Biochemist: The target is TsaE, a tRNA threonylcarbamoyladenosine biosynthesis protein from the Parcubacteria group.

Its sequence, possibly one domain, is: MKRYITKSPAKTRALARNIAENPKRPRPTQGATVLGLIGDLGAGKTTFIKSFIRSMGVKKRITSPTFLILRRFAINNKIFKNIFHVDAYRIKDEKDLRGINIRDVLKEPSNIVLVEWADRIKKVLPKETIWVKFKYGKERDEREITID

The starting 69-residue minibinder is: SYPRRAFIRVLEQVLREMKEEARRRRRRRGDDDEEEEEEEEFAIKAVEALLLALRNRNGGRLTVRIRLR

Here is the predicted structure of the unmutated complex.
Amino acid sequence: MKRYITKSPAKTRALARNIAENPKRPRPTQGATVLGLIGDLGAGKTTFIKSFIRSMGVKKRITSPTFLILRRFAINNKIFKNIFHVDAYRIKDEKDLRGINIRDVLKEPSNIVLVEWADRIKKVLPKETIWVKFKYGKERDEREITID
Amino acid sequence: SYPRRAFIRVLEQVLREMKEEARRRRRRRGDDDEEEEEEEEFAIKAVEALLLALRNRNGGRLTVRIRLR
């Protein structure tokens, strides 16, 4: 068995750079890019979601059906194919998600998932979830946004 | 990582489109629709905060205070 070994300082630095940007063993991130929106009622979560989806080219009405917790919006992007809006306001625990197929949605790398009231289903959400907290500030015309 | 960089590009697109839409809506509605303007400003600033947080290689919590007037 012949082993090929050629090393140079430039190749060593390039390899280290690639590892730092693209680890050999990527973290076990298994799917969708998830924003978990939490915080005060009326502090801007729904407005943010509607504006986000509209900005990705969705022209249809962005409303929540009374009996659906999850909506899909197809988008035109090289990496991401869908935005899903999940409204967990009425969910008490994971069992309330049966029949919504949230697990398959969260597994798909081409999905962006915007979860309103995300703390109600935190246990279902991936560890890589980007948490965005919306709060009223000290003054009535102030808001705070915390990204964690 | 690859998913983070791809999502940052999405946020950049979202921010551009939000700002363009805000300009179009302003022209249509006139000067005294303060509630709509506040909602547009808030959404834009929320995306800006997200971009800042995700571009920060040190990570950690970012809190942004937004005045709507």

Where does it sit?

Structural biologist: Its two helices cover a largely hydrophobic surface, and its strand pairs with the target's last strand. All structures and binding outcomes here are computed, not measured.

Biochemist: Does lysine in place of Arg67 make a better binder?

Structural biologist: No, they are predicted to be on par. Either positive side chain on the binder's strand forms a salt bridge with target Asp141. The starting sequence remains the working design, which takes on only improvements.

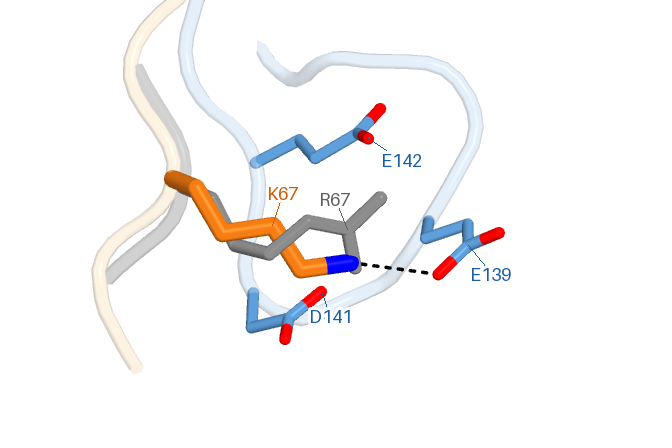
Lysine (orange) in place of Arg67 (gray), with target Glu139, Asp141 and Glu142 in blue. These views use one predicted model apiece and draw its polar contacts as dashes; the description keeps to bonds found in a majority of the models.

Biochemist: Is binding lost with methionine in place of Leu68?

Structural biologist: No, predicted binding is preserved. This tail residue adds packing against target Asp141 and keeps its hydrogen bond there, which runs between backbones and needs no particular side chain.

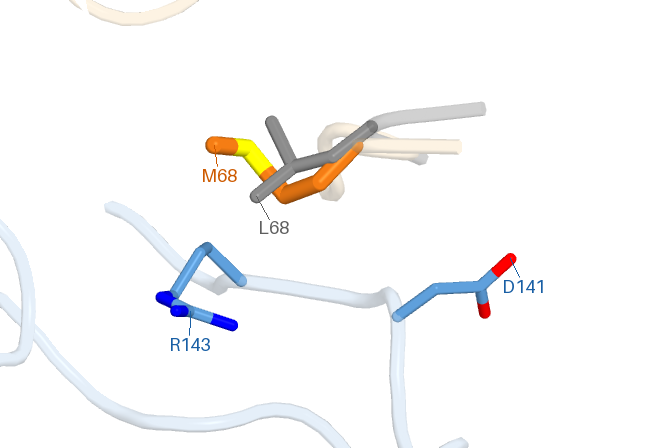
Methionine in place of Leu68, beside target Asp141 and Arg143.

Biochemist: Is the binder poorer with serine in place of Met18, tyrosine in place of Leu50 and valine in place of Ile66?

Structural biologist: Yes, it is predicted to be far poorer. No reliable pose emerges, so the new contacts are unknown. Leu50, on the binder's second helix, normally nestles among target Leu35, Phe48, Val132 and Ile147. A bulkier, more polar tyrosine may not fit there, but this step cannot separate the three changes.

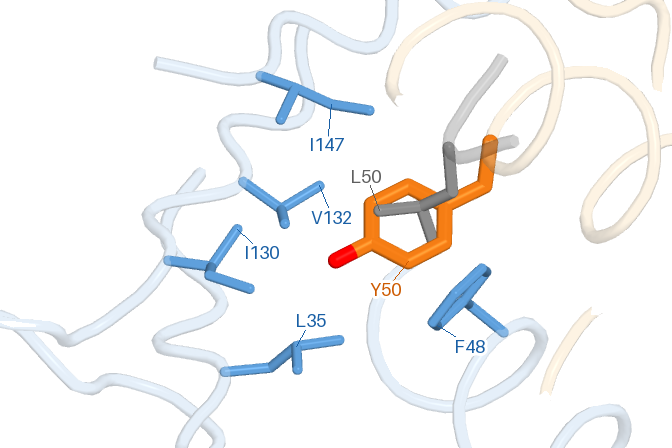
Tyrosine in place of Leu50, with target Leu35, Phe48, Val132 and Ile147.

Biochemist: Give me a call on arginine in place of Glu20 and prolines in place of Arg61 and Arg67: keep, cut or indifferent?

Structural biologist: Indifferent; predicted binding is flat. Binder position 20 has no lasting contact either way. The prolines give up salt bridges to target Asp148 and Asp141, suggesting that neither bridge is essential.

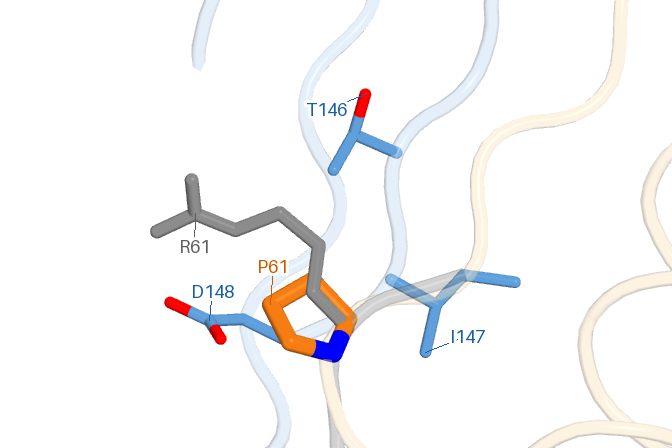
Proline in place of Arg61, near target Thr146, Ile147 and Asp148.

Biochemist: Would you keep or drop methionine in place of Arg67?

Structural biologist: Either way; modelled binding doesn't shift. The salt bridge to target Asp141 gives way to packing against neighbouring Glu142, so the charge again looks dispensable.

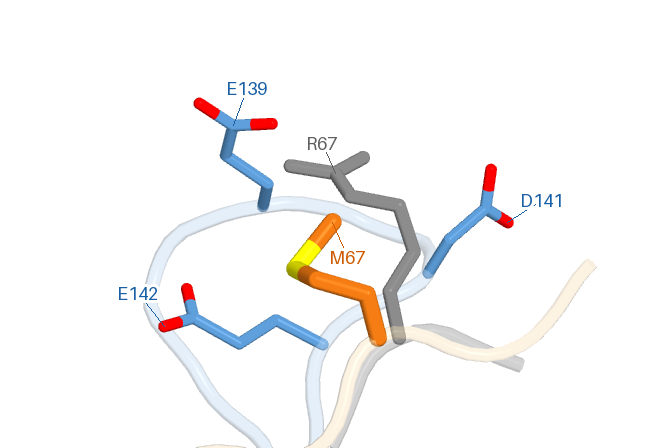
Methionine in place of Arg67, near target Asp141 and Glu142.

Biochemist: Does threonine in place of Met18 improve on the working design?

Structural biologist: No, the predictions put them level. On the binder's first helix, methionine rests against target Ser51, whereas threonine hydrogen-bonds to Ser51 and Ser55. A hydroxyl suits those serines, but binder Leu50 loses contact with target Phe48, perhaps offsetting any gain.

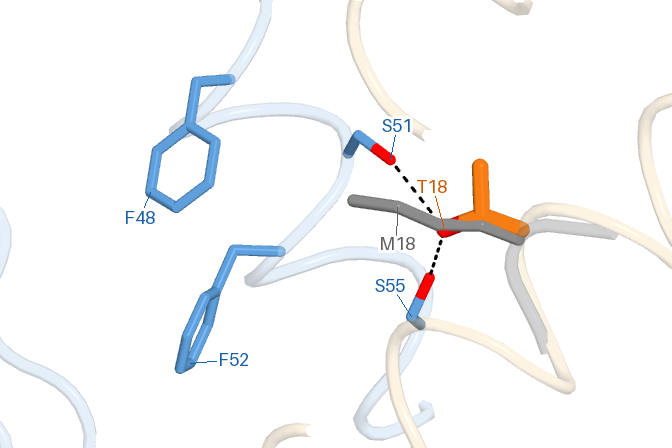
Threonine in place of Met18, beside target Ser51 and Ser55.

Biochemist: Is binding lost with tyrosine in place of Ala6, phenylalanine in place of Met18 and isoleucine in place of Arg69?

Structural biologist: Yes, predicted binding declines. Binder Tyr6 still meets target Ile79 and Phe80, and Phe18 reaches beyond target Ser51 to Phe52 and Ser55. The binder's last residue loses only a glancing contact with target Asp141. These contacts don't explain the decline, and no single change can be blamed.

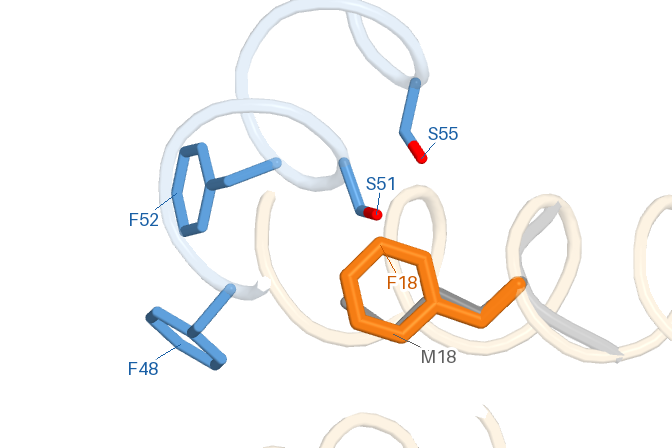
Phenylalanine in place of Met18 near target Ser51, Phe52 and Ser55, with the old binder laid onto the new pose.

Biochemist: Does threonine in place of Val47 make a poorer binder?

Structural biologist: No, it is predicted to be better, and joins the working design. Valine on the second helix packs against target Phe48, while the similarly shaped but polar threonine only grazes it. Binder Val10 and Leu50 also lose contact with target Phe52 and Phe48, respectively, so the contacts leave the gain unexplained.

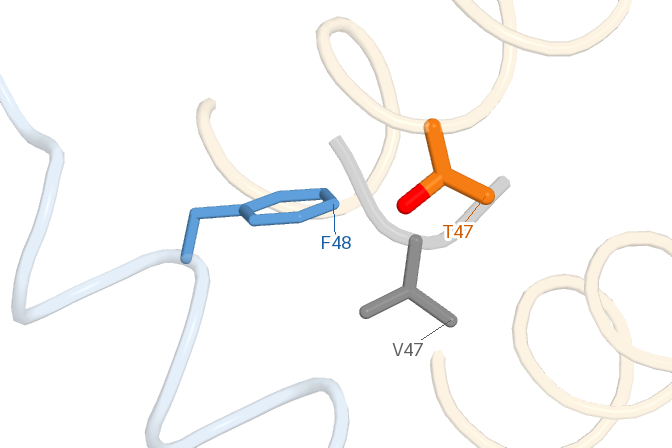
Threonine in place of binder Val47, beside target Phe48.

Biochemist: What is your call on alanine in place of Val10: keep, cut or indifferent?

Structural biologist: Indifferent; computed binding is flat. The shorter first-helix side chain still reaches target Phe80, but no longer Met56 or Ile112. Binder Phe7 picks up target Phe80, which may compensate.

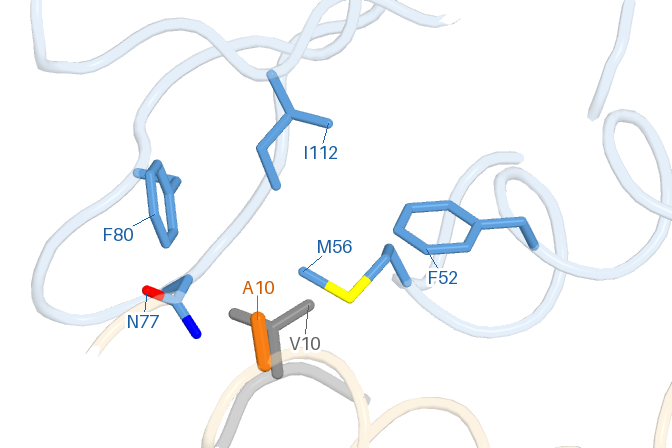
Alanine in place of Val10, with target Met56, Phe80 and Ile112.

Biochemist: Would you keep isoleucine in place of Val14, leucine in place of Phe42 and isoleucine in place of Leu62?

Structural biologist: Either way; predicted binding holds steady. Both isoleucines retain the old contacts. Binder Leu42 keeps target Arg143 and Ile145 but loses Gly44 and Phe134, while binder Ala46 now meets that phenylalanine. Hydrophobic packing seems able to redistribute along the second helix.

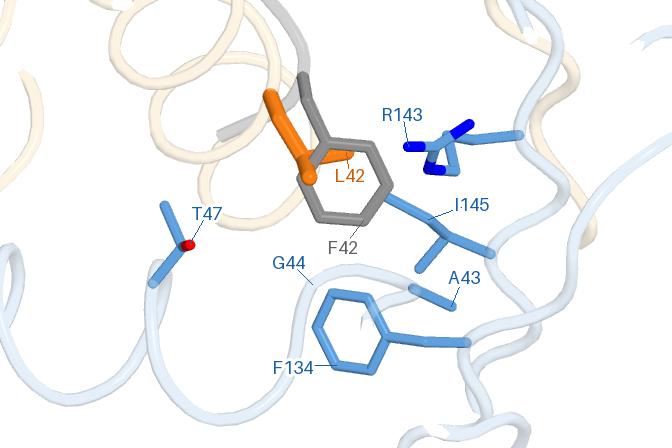
Leucine in place of Phe42, with target Gly44, Phe134, Arg143 and Ile145.

Biochemist: Is the binder better with leucine in place of Pro3, valine in place of Ala46 and asparagine in place of Arg69?

Structural biologist: Yes, it is predicted to be better, and all three enter the working design. Where proline meets only target Gln30, leucine also reaches Phe80 and Pro109. Valine keeps target Phe48 and adds Phe134, and asparagine turns a faint touch on target Asp141 into a hydrogen bond. The larger nonpolar side chains plausibly fill space beside the aromatic rings, though no change can take the credit alone.

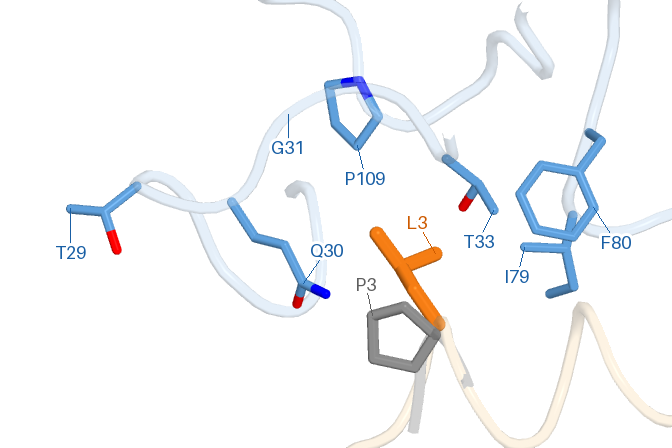
Leucine in place of Pro3, with target Gln30, Phe80 and Pro109.

Biochemist: Is binding lost with methionine in place of Tyr2, leucine in place of Phe7 and histidine in place of Met18?

Structural biologist: Yes, modelled binding declines. Binder Phe7 spans target Thr33, Leu35, Phe52, Phe80, Ile112 and Ile130, of which leucine retains only Thr33. Binder position 2 lets go of target Pro26 and Ile79, while histidine hydrogen-bonds to target Ser51 and Ser55. Removing the ring from its hydrophobic pocket is the likeliest cause, though this step doesn't isolate it.

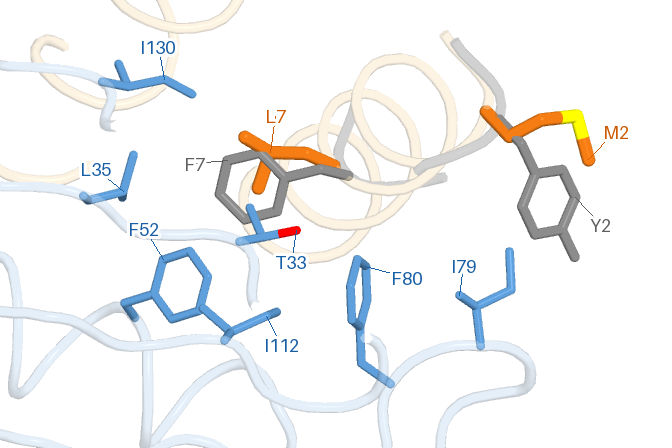
Leucine in place of Phe7 and methionine in place of Tyr2, with target Thr33, Leu35, Phe52, Ile79 and Ile112.

Biochemist: Is the binder poorer with alanine in place of Val10, aspartate in place of Asn58 and proline in place of Arg61?

Structural biologist: No, it is predicted to be equivalent. Alanine again gives up target Met56 and Ile112, and binder loop position 58 has no stable partner before or after. Proline lies against target Asp148 without the salt bridge.

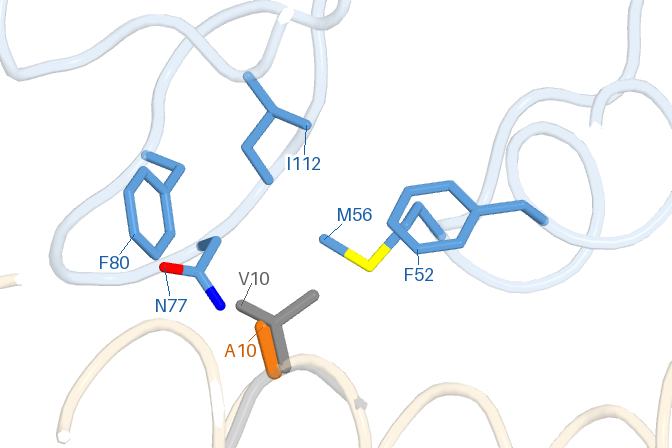
Alanine in place of Val10, near target Met56, Phe80 and Ile112.

Biochemist: Keep, cut or indifferent on alanine in place of Tyr2, aspartate in place of Glu39 and proline in place of Arg61?

Structural biologist: Indifferent; expected binding is flat. Aspartate stays against target Thr47, and proline again forfeits the salt bridge. Alanine loses target Pro26 and Ile79 at no evident cost, which strengthens the suspicion that losing binder Phe7, rather than Tyr2, explains the earlier decline.

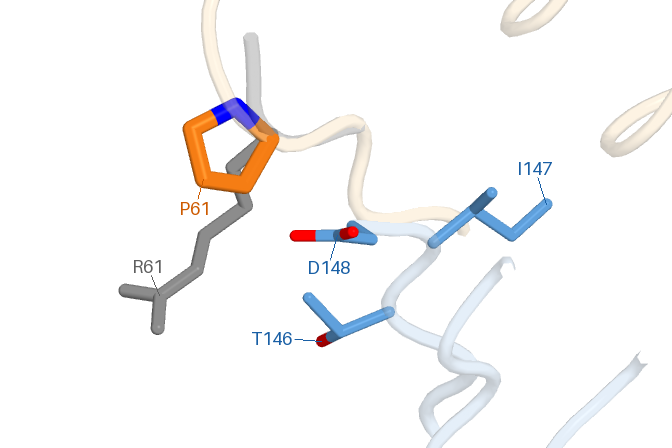
Proline in place of Arg61, beside target Thr146 and Asp148.

Biochemist: Would you keep or drop aspartate in place of Glu39 alone?

Structural biologist: Either way; predicted binding doesn't move. The shorter acid on the second helix still reaches target Thr47. Binder Asn69 loses its packing against target Asp141, apparently harmlessly.

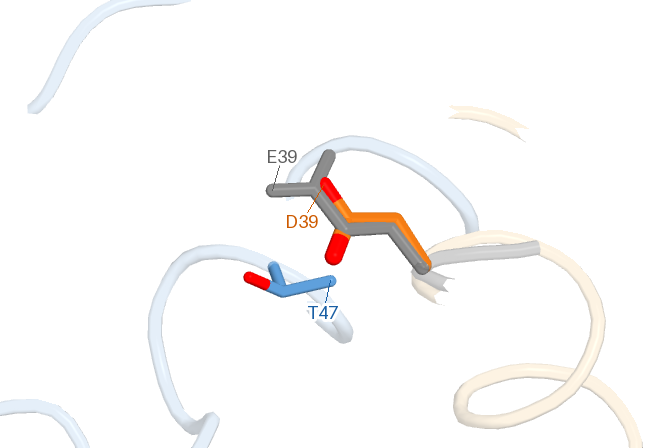
Aspartate in place of Glu39, beside target Thr47.

Biochemist: Does lysine in place of Glu38 beat the working design?

Structural biologist: No, they are computed to be on par. Neither side chain at this second-helix position consistently touches the target, which is probably why reversing the charge matters little.

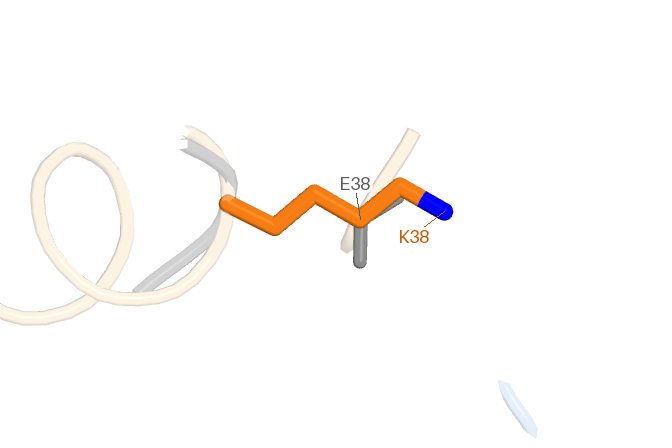
Lysine in place of Glu38, with no target residue close enough to draw.

Biochemist: Is binding lost with glutamine in place of Glu17?

Structural biologist: No, it is preserved in the prediction. Both reach from the first helix to target Ser55, a neutral partner that appears not to need a charge.

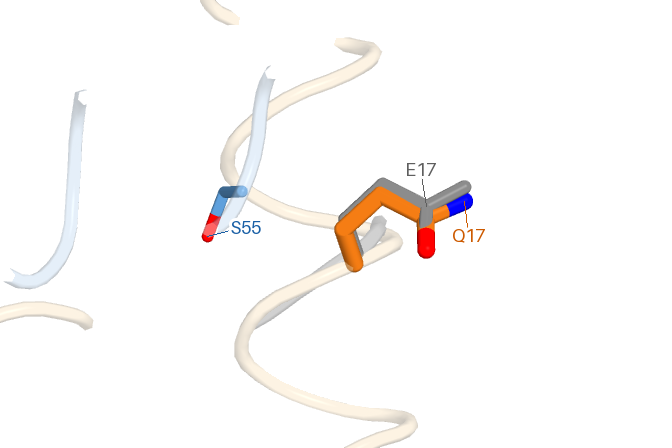
Glutamine in place of Glu17, beside target Ser55.

Biochemist: Is the binder poorer with serine in place of Ala43?

Structural biologist: No, it is modelled as equivalent. Alanine on the second helix only brushes target Phe48 and Ser51. Serine does likewise and skims target Thr47, so its hydroxyl seems to find little to do.

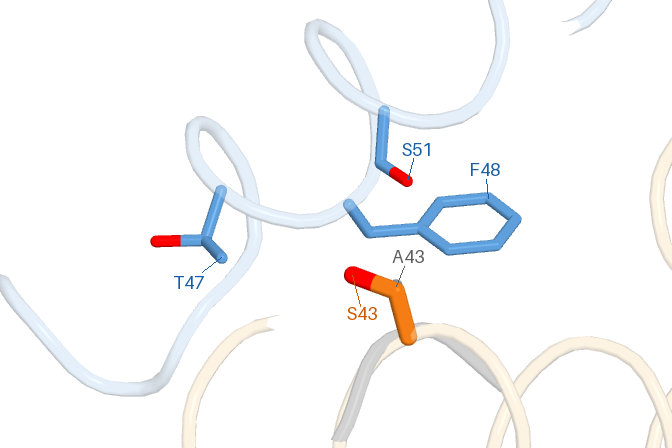
Serine in place of binder Ala43, near target Thr47, Phe48 and Ser51.

Biochemist: What is your call on aspartate in place of Leu3, lysine in place of Glu17 and serine in place of Ala43?

Structural biologist: Indifferent; predicted binding is flat. Lysine keeps target Ser55, and serine's contacts stay faint. Aspartate abandons leucine's packing against target Phe80 and Pro109, but the binder's tip finds other partners: Ser1 makes a backbone hydrogen bond with target Gly31, and Tyr2 trades target Ile79 for Thr33 and Glu128. That may make up for the loss.

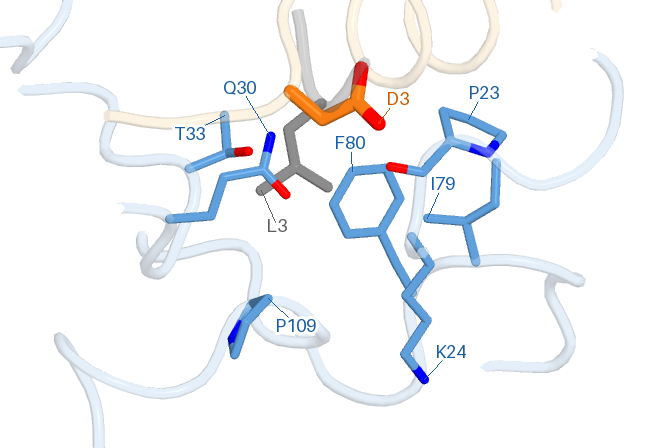
Aspartate in place of Leu3, with target Gln30, Thr33, Phe80 and Pro109.

Biochemist: Which design comes out best overall?

Structural biologist: The one with leucine in place of Pro3, valine in place of Ala46, threonine in place of Val47 and asparagine in place of Arg69. It is predicted to bind better than the start, with a confidently modelled interface.

Its sequence is: SYLRRAFIRVLEQVLREMKEEARRRRRRRGDDDEEEEEEEEFAIKVTEALLLALRNRNGGRLTVRIRLN

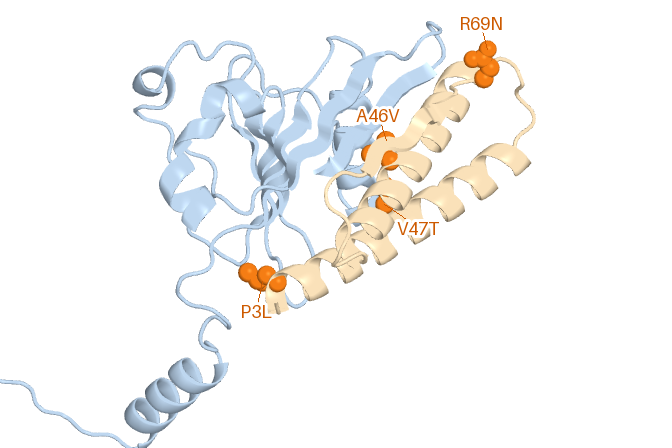
The final complex, with the target pale blue, the binder pale orange and the changed side chains as orange spheres.

Biochemist: So what does this target want from a binder?

Structural biologist: The predictions favor a hydrophobic core beside a paired strand. That means an aromatic ring at binder position 7, facing target Leu35, Phe52 and Ile112, and leucine at binder position 50, facing target Phe48 and Ile147, supported by nonpolar side chains at binder positions 14 and 42. Binder residues 62, 64, 66 and 68 hold the target's strand through backbone hydrogen bonds, while the salt bridges from 61 and 67 look optional.

They also favor threonine at binder position 47, for unclear reasons, and Leu3, Val46 and Asn69 as a set, although Leu3 appears replaceable. Binder positions 10, 17, 38, 39 and 43 tolerate the alternatives tried. Avoid shrinking Phe7, putting a bulky polar ring at 50, or adding aromatics at 6 and 18 together, bearing in mind that each warning is inferred from a step with several changes.